The target is the vertebrate Golgi-resident adenosine 3',5'-bisphosphate 3'-phosphatase.

Target sequence: MVCVAVNGKPVLGVIHKPFSEYTAWAMVDGGSNVRARTSYNQRTPSIVVSRSHSGMVKQVALQTFGNQTTIIPAGGAGYKVLALLDVPDKSQEKADLYIHVTYIKKWDICAGNAILKALGGHMTTLNGEEISYTGSDGIEGGLLASIRMNHQALMLPHGHLSLENAIAPNDMTGPNSLPLDILCQTETGIF

Starting minibinder: RRVRYERVEYPDGTIELTFRFVSGGRSRVIIIITIHRDPNGRLIISLREFDDDDDNITYPEKRF

Co-folded model of the target and the binder:
Amino acid sequence: MVCVAVNGKPVLGVIHKPFSEYTAWAMVDGGSNVRARTSYNQRTPSIVVSRSHSGMVKQVALQTFGNQTTIIPAGGAGYKVLALLDVPDKSQEKADLYIHVTYIKKWDICAGNAILKALGGHMTTLNGEEISYTGSDGIEGGLLASIRMNHQALMLPHGHLSLENAIAPNDMTGPNSLPLDILCQTETGIF
Amino acid sequence: RRVRYERVEYPDGTIELTFRFVSGGRSRVIIIITIHRDPNGRLIISLREFDDDDDNITYPEKRF
């Protein structure tokens, strides 16, 4: 994965699937080879999550959206963003939301954040805070990613999606943490 | 079956990122990203995308 951020804000993302010839890219106000899907399930969204910590997200998601919502365990932060999009890989799992509930490195999420932002989507902490790609190398407040959804209605202040206190630490070195080719540097560089 | 990237920095400060698909000892360029600064210090980013037939699409530069 590659990300370019300017003043801590992601502007260009590139995500390659390791077993596919497909490479997704998008640049804020600068084009893309990937797009949002035409439909998303707003009421009972399918939710892509890490394999390591899916159980606690599942419990909160069922309480929030009811028992018809689906939890999809998957690896790779970039691939979970691609699950929200219309990609020309028929084997790509499709989801309506991406939720991550433990610590995550900024270099795992920057490219996906750039792609979503370029397409009019969102990636924030669970509290709805924008992610800055300056300072520390990770975030503690979890992750909520969406496109063509009511992102603000999903954030913590609405009382029913409170995932920050239900989280075990994520082991970024586990088998579900796939290494991607990562080069990112902010306006102060490429990241 | 992996995408490889290369980073080249030129003496004028321009950065070029080249993304290659490498399979079975063959490679082809997929994407070239060029990053440089204008006289006002803003980043200028451009992208070229290549298809299987050596055709390319050059996207307009974006200033940040």
């Amino acid at each position: 994965m590659v990300c370019v951020a300017v003043n801590g804000k992601p502007v260009l993302g590139v995500i390659h699937k390791p077993f596919s010839e497909y490479t997704a890219w998008a640049m804020v106000d600068g084009g893309s080879n990937v797009r949002a899907r035409t439909s998303y399930n707003q009421r009972t969204p399918s939710i892509v999550v890490s394999r390591s910590h899916s159980g606690m997200v599942k419990q909160v998601a069922l309480q929030t959206f009811g028992n018809q919502t689906t939890i999809i365990p998957a690896g790779g932060a970039g691939y979970k963003v691609l699950a929200l999009l219309d990609v020309p890989d028929k084997s790509q799992e499709k989801a309506d939301l991406y939720i991550h509930v433990t610590y995550i490195k900024k270099w795992d999420i920057c490219a996906g954040n750039a792609i979503l932002k370029a397409l009019g989507g969102h990636m924030t902490t669970l509290n709805g805070e924008e992610i800055s790609y300056t300072g520390s190398d990770g975030i503690e407040g979890g992750l909520l990613a969406s496109i063509r959804m009511n992102h603000q209605a999903l954030m913590l202040p609405h009382g029913h999606l409170s995932l920050e206190n239900a989280i075990a630490p994520n082991d970024m070195t586990g088998p579900n943490s796939l290494p991607l080719d990562i080069l990112c540097q902010t306006e102060t560089g490429i990241f | 079956r992996r995408v490889r990237y290369e980073r080249v920095e030129y003496p004028d400060g321009t950065i070029e990122l080249t993304f290659r698909f490498v399979s079975g000892g063959r490679s082809r360029v997929i994407i070239i990203i060029t990053i440089h600064r204008d006289p006002n210090g803003r980043l200028i980013i451009s992208l070229r995308e290549f298809d299987d037939d050596d055709d390319n699409i050059t996207y307009p530069e974006k200033r940040f």

Every structure here is computed, and every effect on binding is a prediction drawn from those structures rather than a measurement.

Q: Is the binder mutation pair R7N/I15M predicted to improve or worsen binding?

A: Worsen it. In the starting design, binder Ile15 rests against target Ile190, while binder Arg7 only grazes target Leu183 and Gln185. The variant cannot be placed reliably, so its contacts are unknown and neither mutation can be singled out. The starting design remains the incumbent, the best so far.

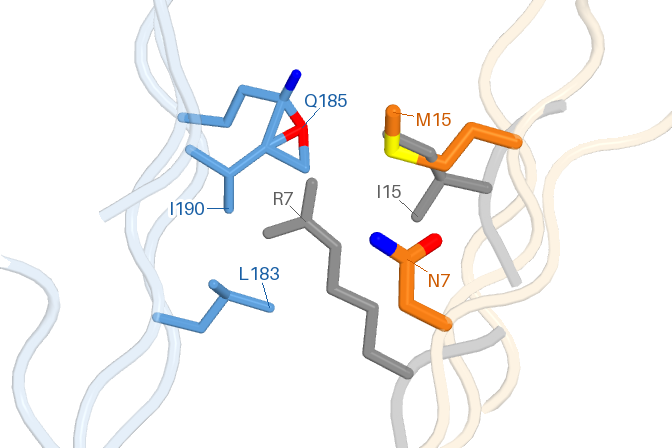
R7N/I15M near target Leu183, Gln185 and Ile190, with old side chains in gray, new ones in orange and target residues in blue. Each close-up shows one of several predicted models, with close polar atoms joined by dashes; a bond that most other predictions lack is treated as absent in the text.

Q: After R28E/K62Y, does predicted binding go down?

A: Yes, sharply. Binder Lys62 lies against target Asp29 and Gly30 and hydrogen bonds to the Asp29 backbone, and binder Arg28 brushes target Glu21. The variant has no dependable pose. Glutamate at 28 may repel Glu21, or tyrosine may fit poorly at 62. Both mutations are dropped.

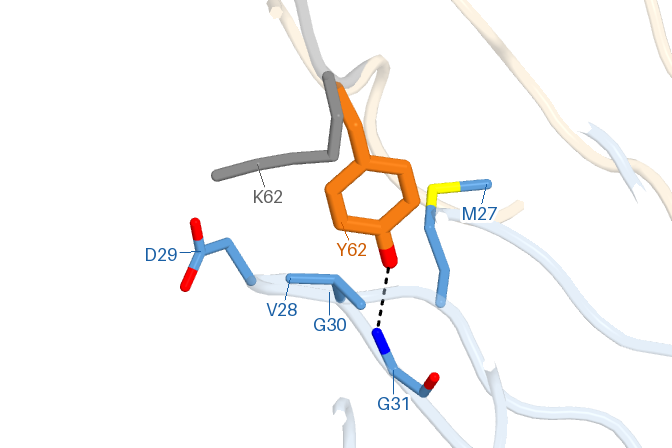
K62Y beside target Met27, Asp29 and Gly30.

Q: Is R7Q/L17M expected to hold the target more firmly than the incumbent does?

A: No, less firmly. Binder Leu17 sits against target Ile190, whereas Met17 merely skims target Val4, and Gln7 finds no lasting partner. The binder shifts, gaining a hydrogen bond from its Ser23 to target Glu21 but losing packing on target Val14, His16 and Glu21. That loss may outweigh the gain, and the incumbent stays.

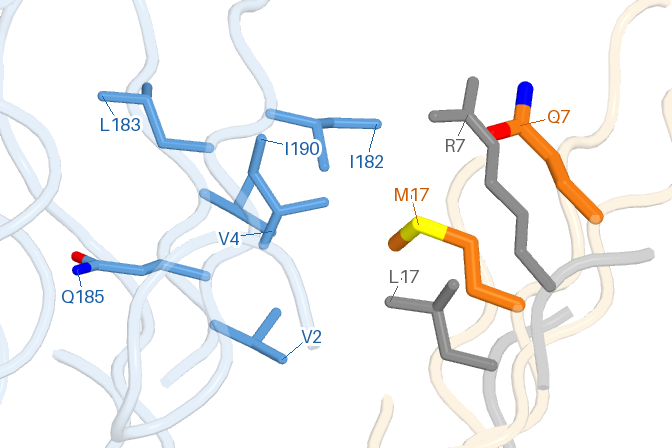
R7Q/L17M with target Val4, Leu183, Gln185 and Ile190.

Q: Good or bad for predicted binding: F21E/F64S?

A: Bad. Binder Phe21 covers target His16 and Glu21, and Phe64, at the binder's tip, nestles against target Val6, Val11 and Met27. The variant's placement is uncertain, but trading these rings for polar groups plausibly removes useful packing and puts an acid beside target Glu21. Both phenylalanines are kept.

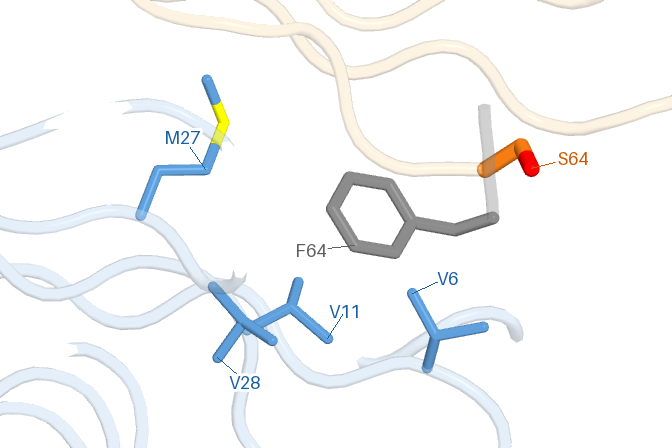
F64S, laid onto the earlier design's pose, near target Val6, Val11 and Met27.

Q: Does I45V/E49K help or hurt in the prediction?

A: It hurts badly and is discarded. Binder Ile45 contacts target Val4 and Met27, and binder Glu49 hydrogen bonds to target Trp25 and Asn33. No trustworthy pose emerges for the variant. Lysine cannot accept hydrogen bonds as glutamate does, which may explain the fall, although the shorter valine could contribute.

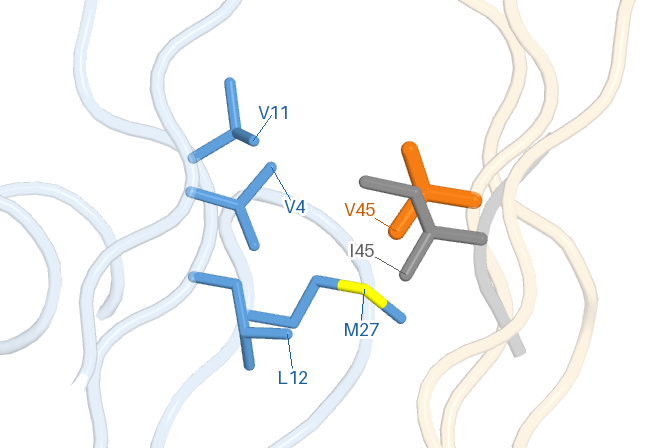
I45V among target Val4, Val11, Leu12 and Met27.

Q: True or false: relative to the incumbent, I30V/K62V is predicted to favor binding.

A: True, and this becomes the incumbent. Binder position 30 grazes target Thr23 with either side chain. At 62, valine gives up lysine's hydrogen bond to the target Asp29 backbone, still touches Asp29 and now leans on target Met27. A compact, nonpolar strand residue plausibly suits that methionine, and the lysine's bond appears dispensable.

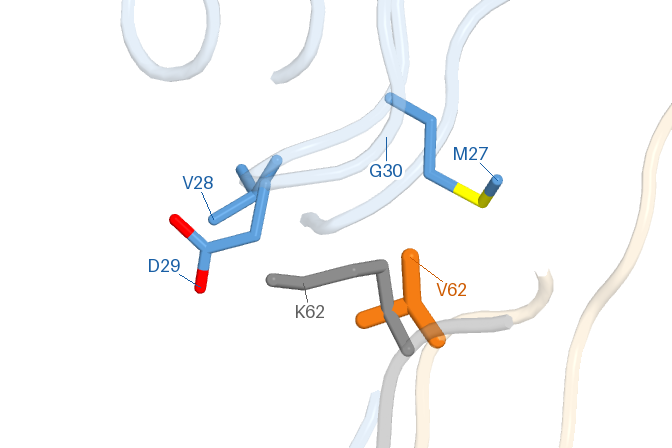
K62V next to target Met27, Asp29 and Gly30.

Q: Does Y5I/R37Y improve or worsen modelled binding?

A: It improves it, and both mutations carry forward. The mutated sites offer little explanation. Binder Tyr5 packs against target Val2, but Ile5 only brushes Val2 and Thr186, and Tyr37 loses the faint contact that Arg37 makes with target Thr188. The pose shifts and binder Ile45 settles onto target Val4, so the benefit may be indirect.

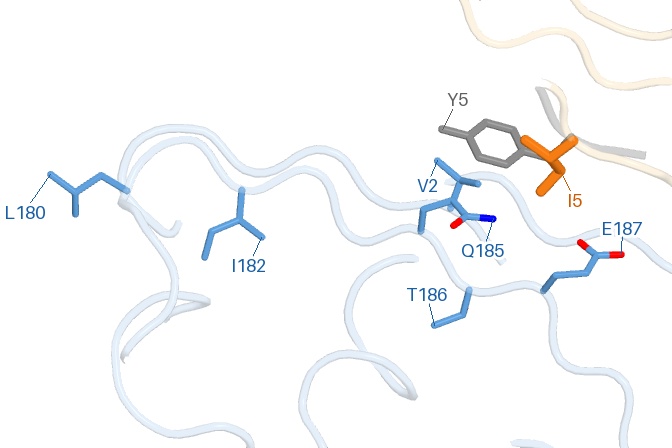
Y5I near target Val2 and Thr186.

Q: With R2Q/R7Q, does the expected binding drop?

A: Yes, it drops, and the incumbent stands. Binder Gln2 loses the light touch of Arg2 on target Pro18, while position 7 skims target Leu183 before and after. Such small contact changes do not account for the result.

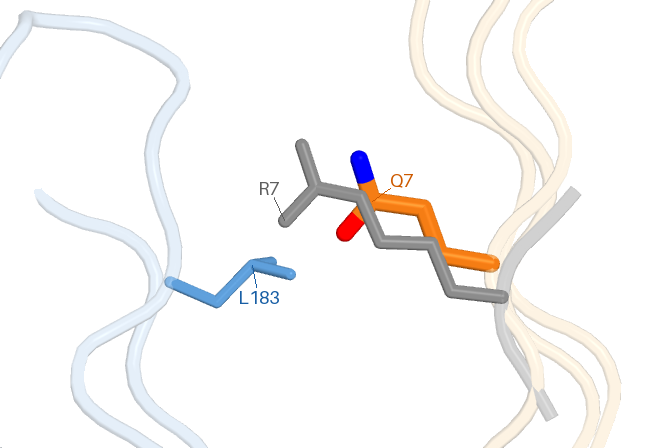
R7Q beside target Leu183.

Q: Does T58A/P60A give a firmer predicted grip than the incumbent has?

A: Yes, firmer, and it takes over. Neither binder Thr58 nor Pro60 has a steady target contact. Ala60 packs against target Trp25 and Met27, and Ala58 just reaches Trp25. Removing proline may let this binder strand lie closer, though the two mutations are not separated. Other contacts rearrange: binder Ile35 replaces Ile45 on target Val4, and binder Tyr59 leaves Trp25.

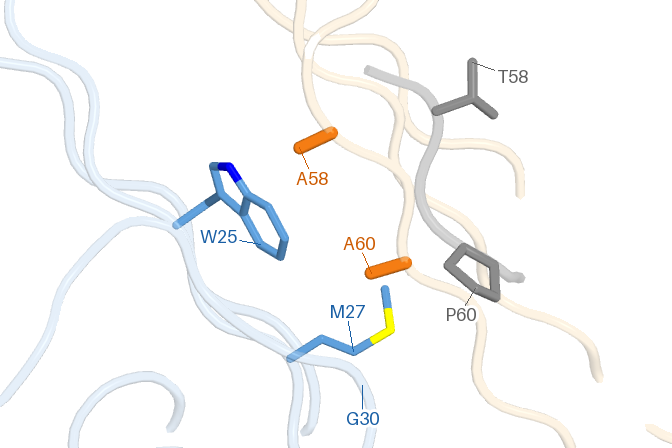
T58A/P60A with target Trp25, Met27 and Gly30.

Q: Is R1Y/E49L good or bad for computed binding?

A: Very bad, so it is rejected. In the incumbent, binder Arg1 forms a salt bridge with target Glu21, and binder Glu49 hydrogen bonds to target Trp25 and Asn33. The variant has no convincing pose. Tyrosine lacks the charge for the bridge and leucine lacks the atoms for the bonds, so either loss could be responsible.

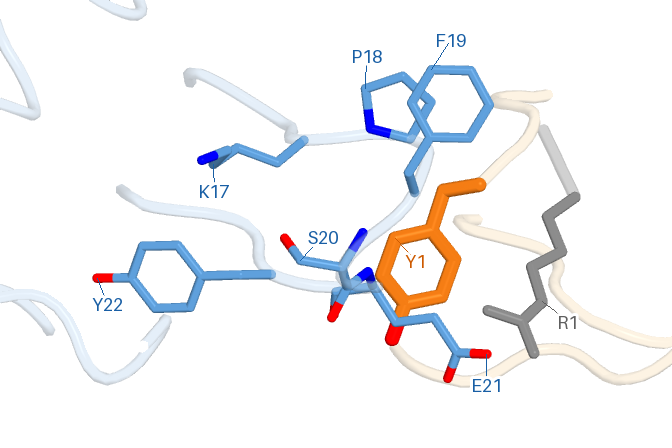
R1Y, laid onto the earlier design's pose, near target Pro18, Phe19 and Glu21.

Q: Is V30Q/L47I predicted to help or hurt?

A: Neither, and the incumbent stays. Where binder Val30 grazes target Thr23, Gln30 hydrogen bonds to it and to the target Glu21 backbone. Binder Ile47 keeps leucine's contact with target Trp25 and adds Met27, but binder Ala60 loses Met27. The new bonds may simply replace bonds to water, leaving little net gain.

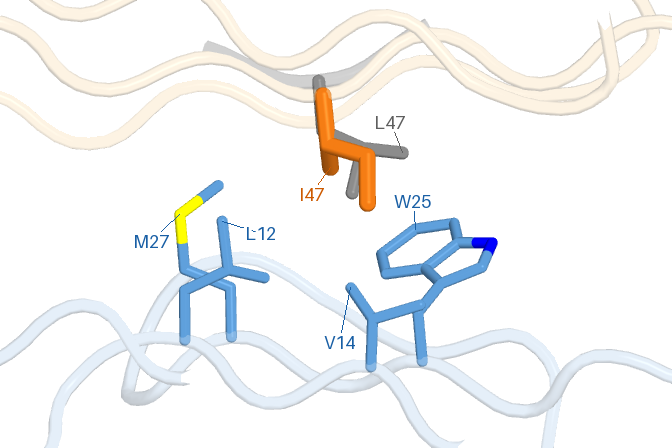
L47I among target Leu12, Val14, Trp25 and Met27.

Q: True or false: F19M/N40D should favor binding over the incumbent in the prediction.

A: True, and both mutations are adopted. Binder Phe19 contacts target Val2 and Val14, whereas Met19 contacts Val14 and His16. Binder Phe21, Ile31 and Leu47 also gain packing on target Pro18, Thr23 and Leu12, respectively. Flexible methionine may let the surfaces fit more closely. Binder loop position 40 has no steady contact either way, though an indirect effect is possible.

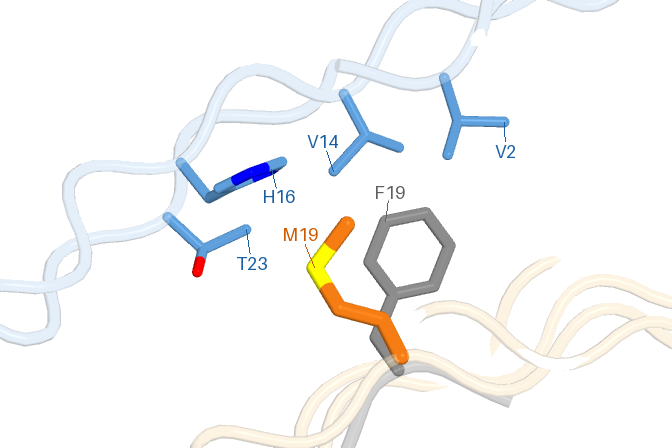
F19M with target Val2, Val14, His16 and Thr23.

Q: Would R7I/D52K be expected to improve or worsen binding?

A: Neither; it looks neutral and is not kept. Binder Arg7 now has no lasting partner, and Ile7 only skims target Cys184. Binder loop position 52 makes no stable contact as either residue. Binder Leu17 gains packing on target Val2 while Arg1 loses its hydrogen bond to the target Phe19 backbone, perhaps an even trade.

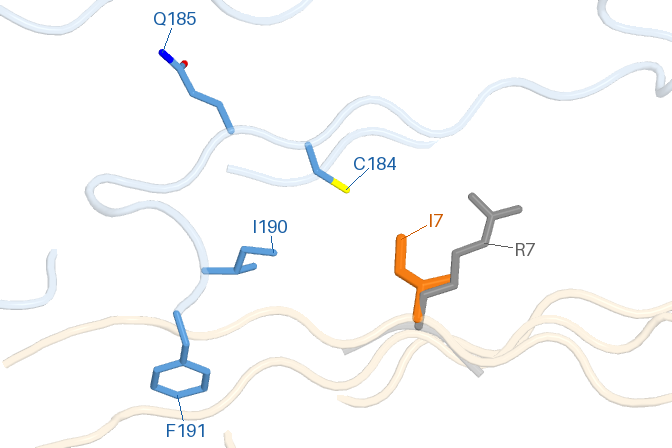
R7I near target Cys184, Gln185 and Ile190.

Q: Does modelled binding fall after V3T/E61R?

A: No, it stays about level, and the incumbent is retained. Binder Val3 packs against target His16 and Pro18. The similarly shaped Thr3 adds a hydrogen bond to His16 but lets go of Pro18. Binder position 61 only brushes target Met27 with either charge. Gains and losses elsewhere seem to balance.

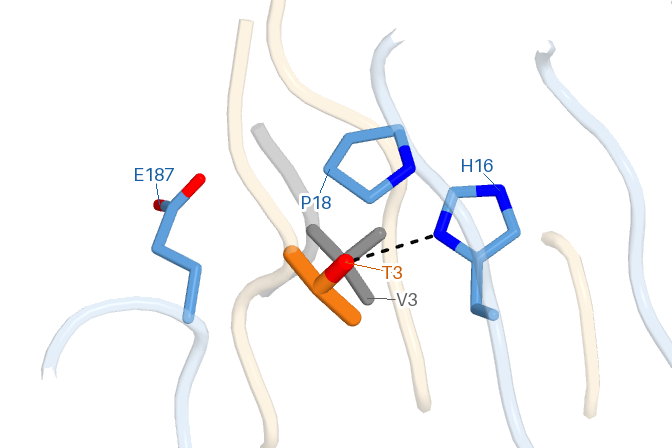
V3T beside target His16 and Pro18.

Q: Is the target predicted to be bound more firmly with I5F/E49V than with the incumbent?

A: No, far less firmly, and both mutations are dropped. Binder Phe5 keeps isoleucine's contact with target Val2 and adds Cys184. Binder Val49 touches target Trp25 but cannot make glutamate's hydrogen bonds to Trp25 and Asn33. Contacts at target His16, Pro18 and Phe19 are lost too. Lysine, leucine and valine at 49 all accompany large falls, which implicates the missing glutamate, although each comes with a second mutation.

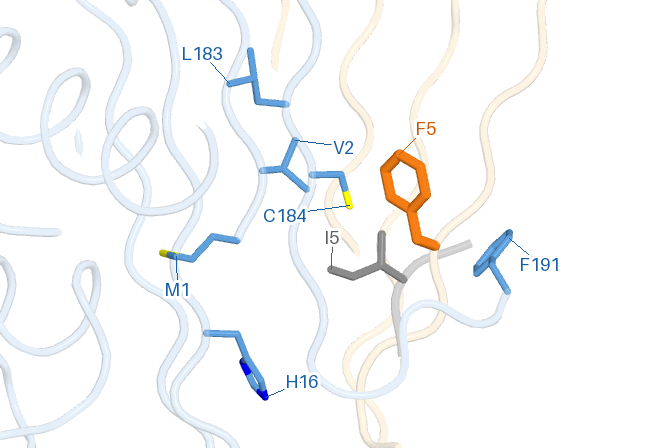
I5F near target Val2, His16 and Cys184.

Q: Good or bad for expected binding: R2Y/L17I?

A: Neither good nor bad, so the incumbent holds. Binder Tyr2 grazes target Pro18, as arginine does, and also Glu187. Binder Ile17 turns leucine's light touch on target Val2 into packing against Val2 and Ile182. Binder Met19 loses target His16, however, which may cancel the benefit.

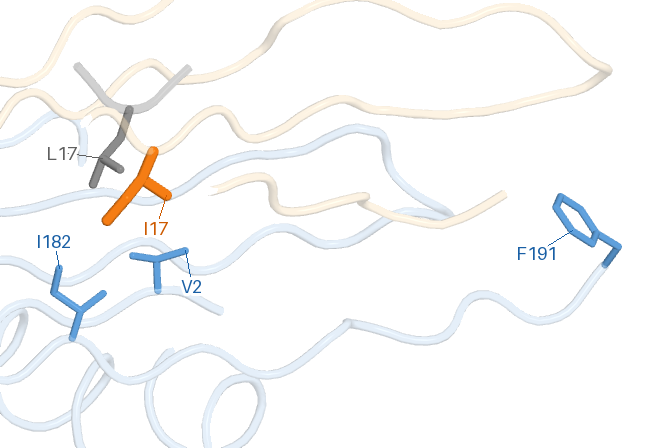
L17I with target Val2, Ile182 and Phe191.

Q: Does R2I/E9K help or hurt computed binding?

A: Neither, and it is not adopted. Binder Ile2 loses arginine's glancing contact with target Pro18, and binder position 9 has no steady partner before or after. Binder Arg1 again loses its bond to the target Phe19 backbone with little effect, suggesting that this bond is not essential.

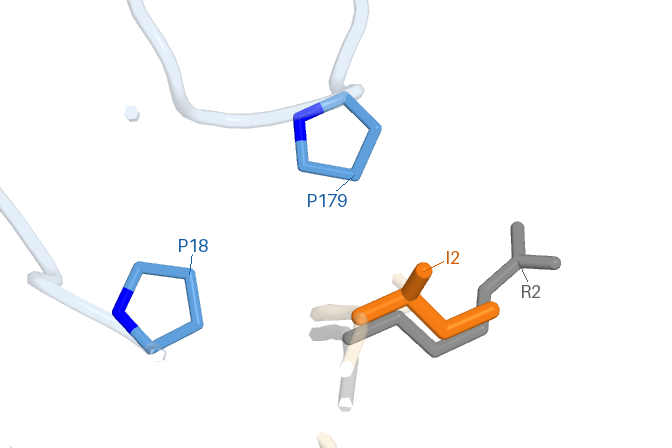
R2I near target Pro18 and Pro179.

The best design overall is the incumbent from round 12, carrying Y5I/F19M/I30V/R37Y/N40D/T58A/P60A/K62V. Its predicted binding is far better than that of the starting design, and its interface is modelled with confidence.

Final sequence: RRVRIERVEYPDGTIELTMRFVSGGRSRVVIIITIHYDPDGRLIISLREFDDDDDNIAYAEVRF

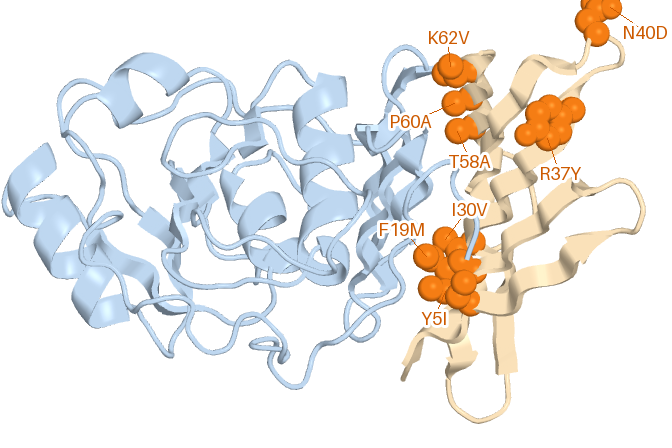
The whole final complex, with the target in pale blue, the binder in pale orange and side chains that differ from the start as orange spheres.

The predictions favor a broad, mostly nonpolar binder face laid across the target's strands. Binder Ile5, Ile33, Ile35, Leu43 and Leu47 cover target Val2, Val4, Val6, Leu12 and Trp25, while binder Phe64 rests on Val6 and Val11. Small nonpolar residues suit binder positions 60 and 62, beside target Trp25 and Met27. Around target Val14, His16 and Pro18, the favored arrangement is flexible Met19, aromatic Phe21 and compact Val3, with threonine tolerated at 3. Binder Val30 and Ile31 cover target Thr23.

Among polar contacts, the strongest case is for binder Glu49, hydrogen bonded to target Trp25 and Asn33. Positive charge near target Glu21 also looks favorable, and binder Arg28 supplies that salt bridge in the final model.

The predictions argue against replacing Glu49 and, more tentatively, against an acid at binder 21 or 28, tyrosine at 1 or 62, serine at 64 and proline at 60. Extra hydrogen bonds from binder positions 3 and 30 bring no clear gain. Because the mutations come in pairs, each single-position preference remains an inference.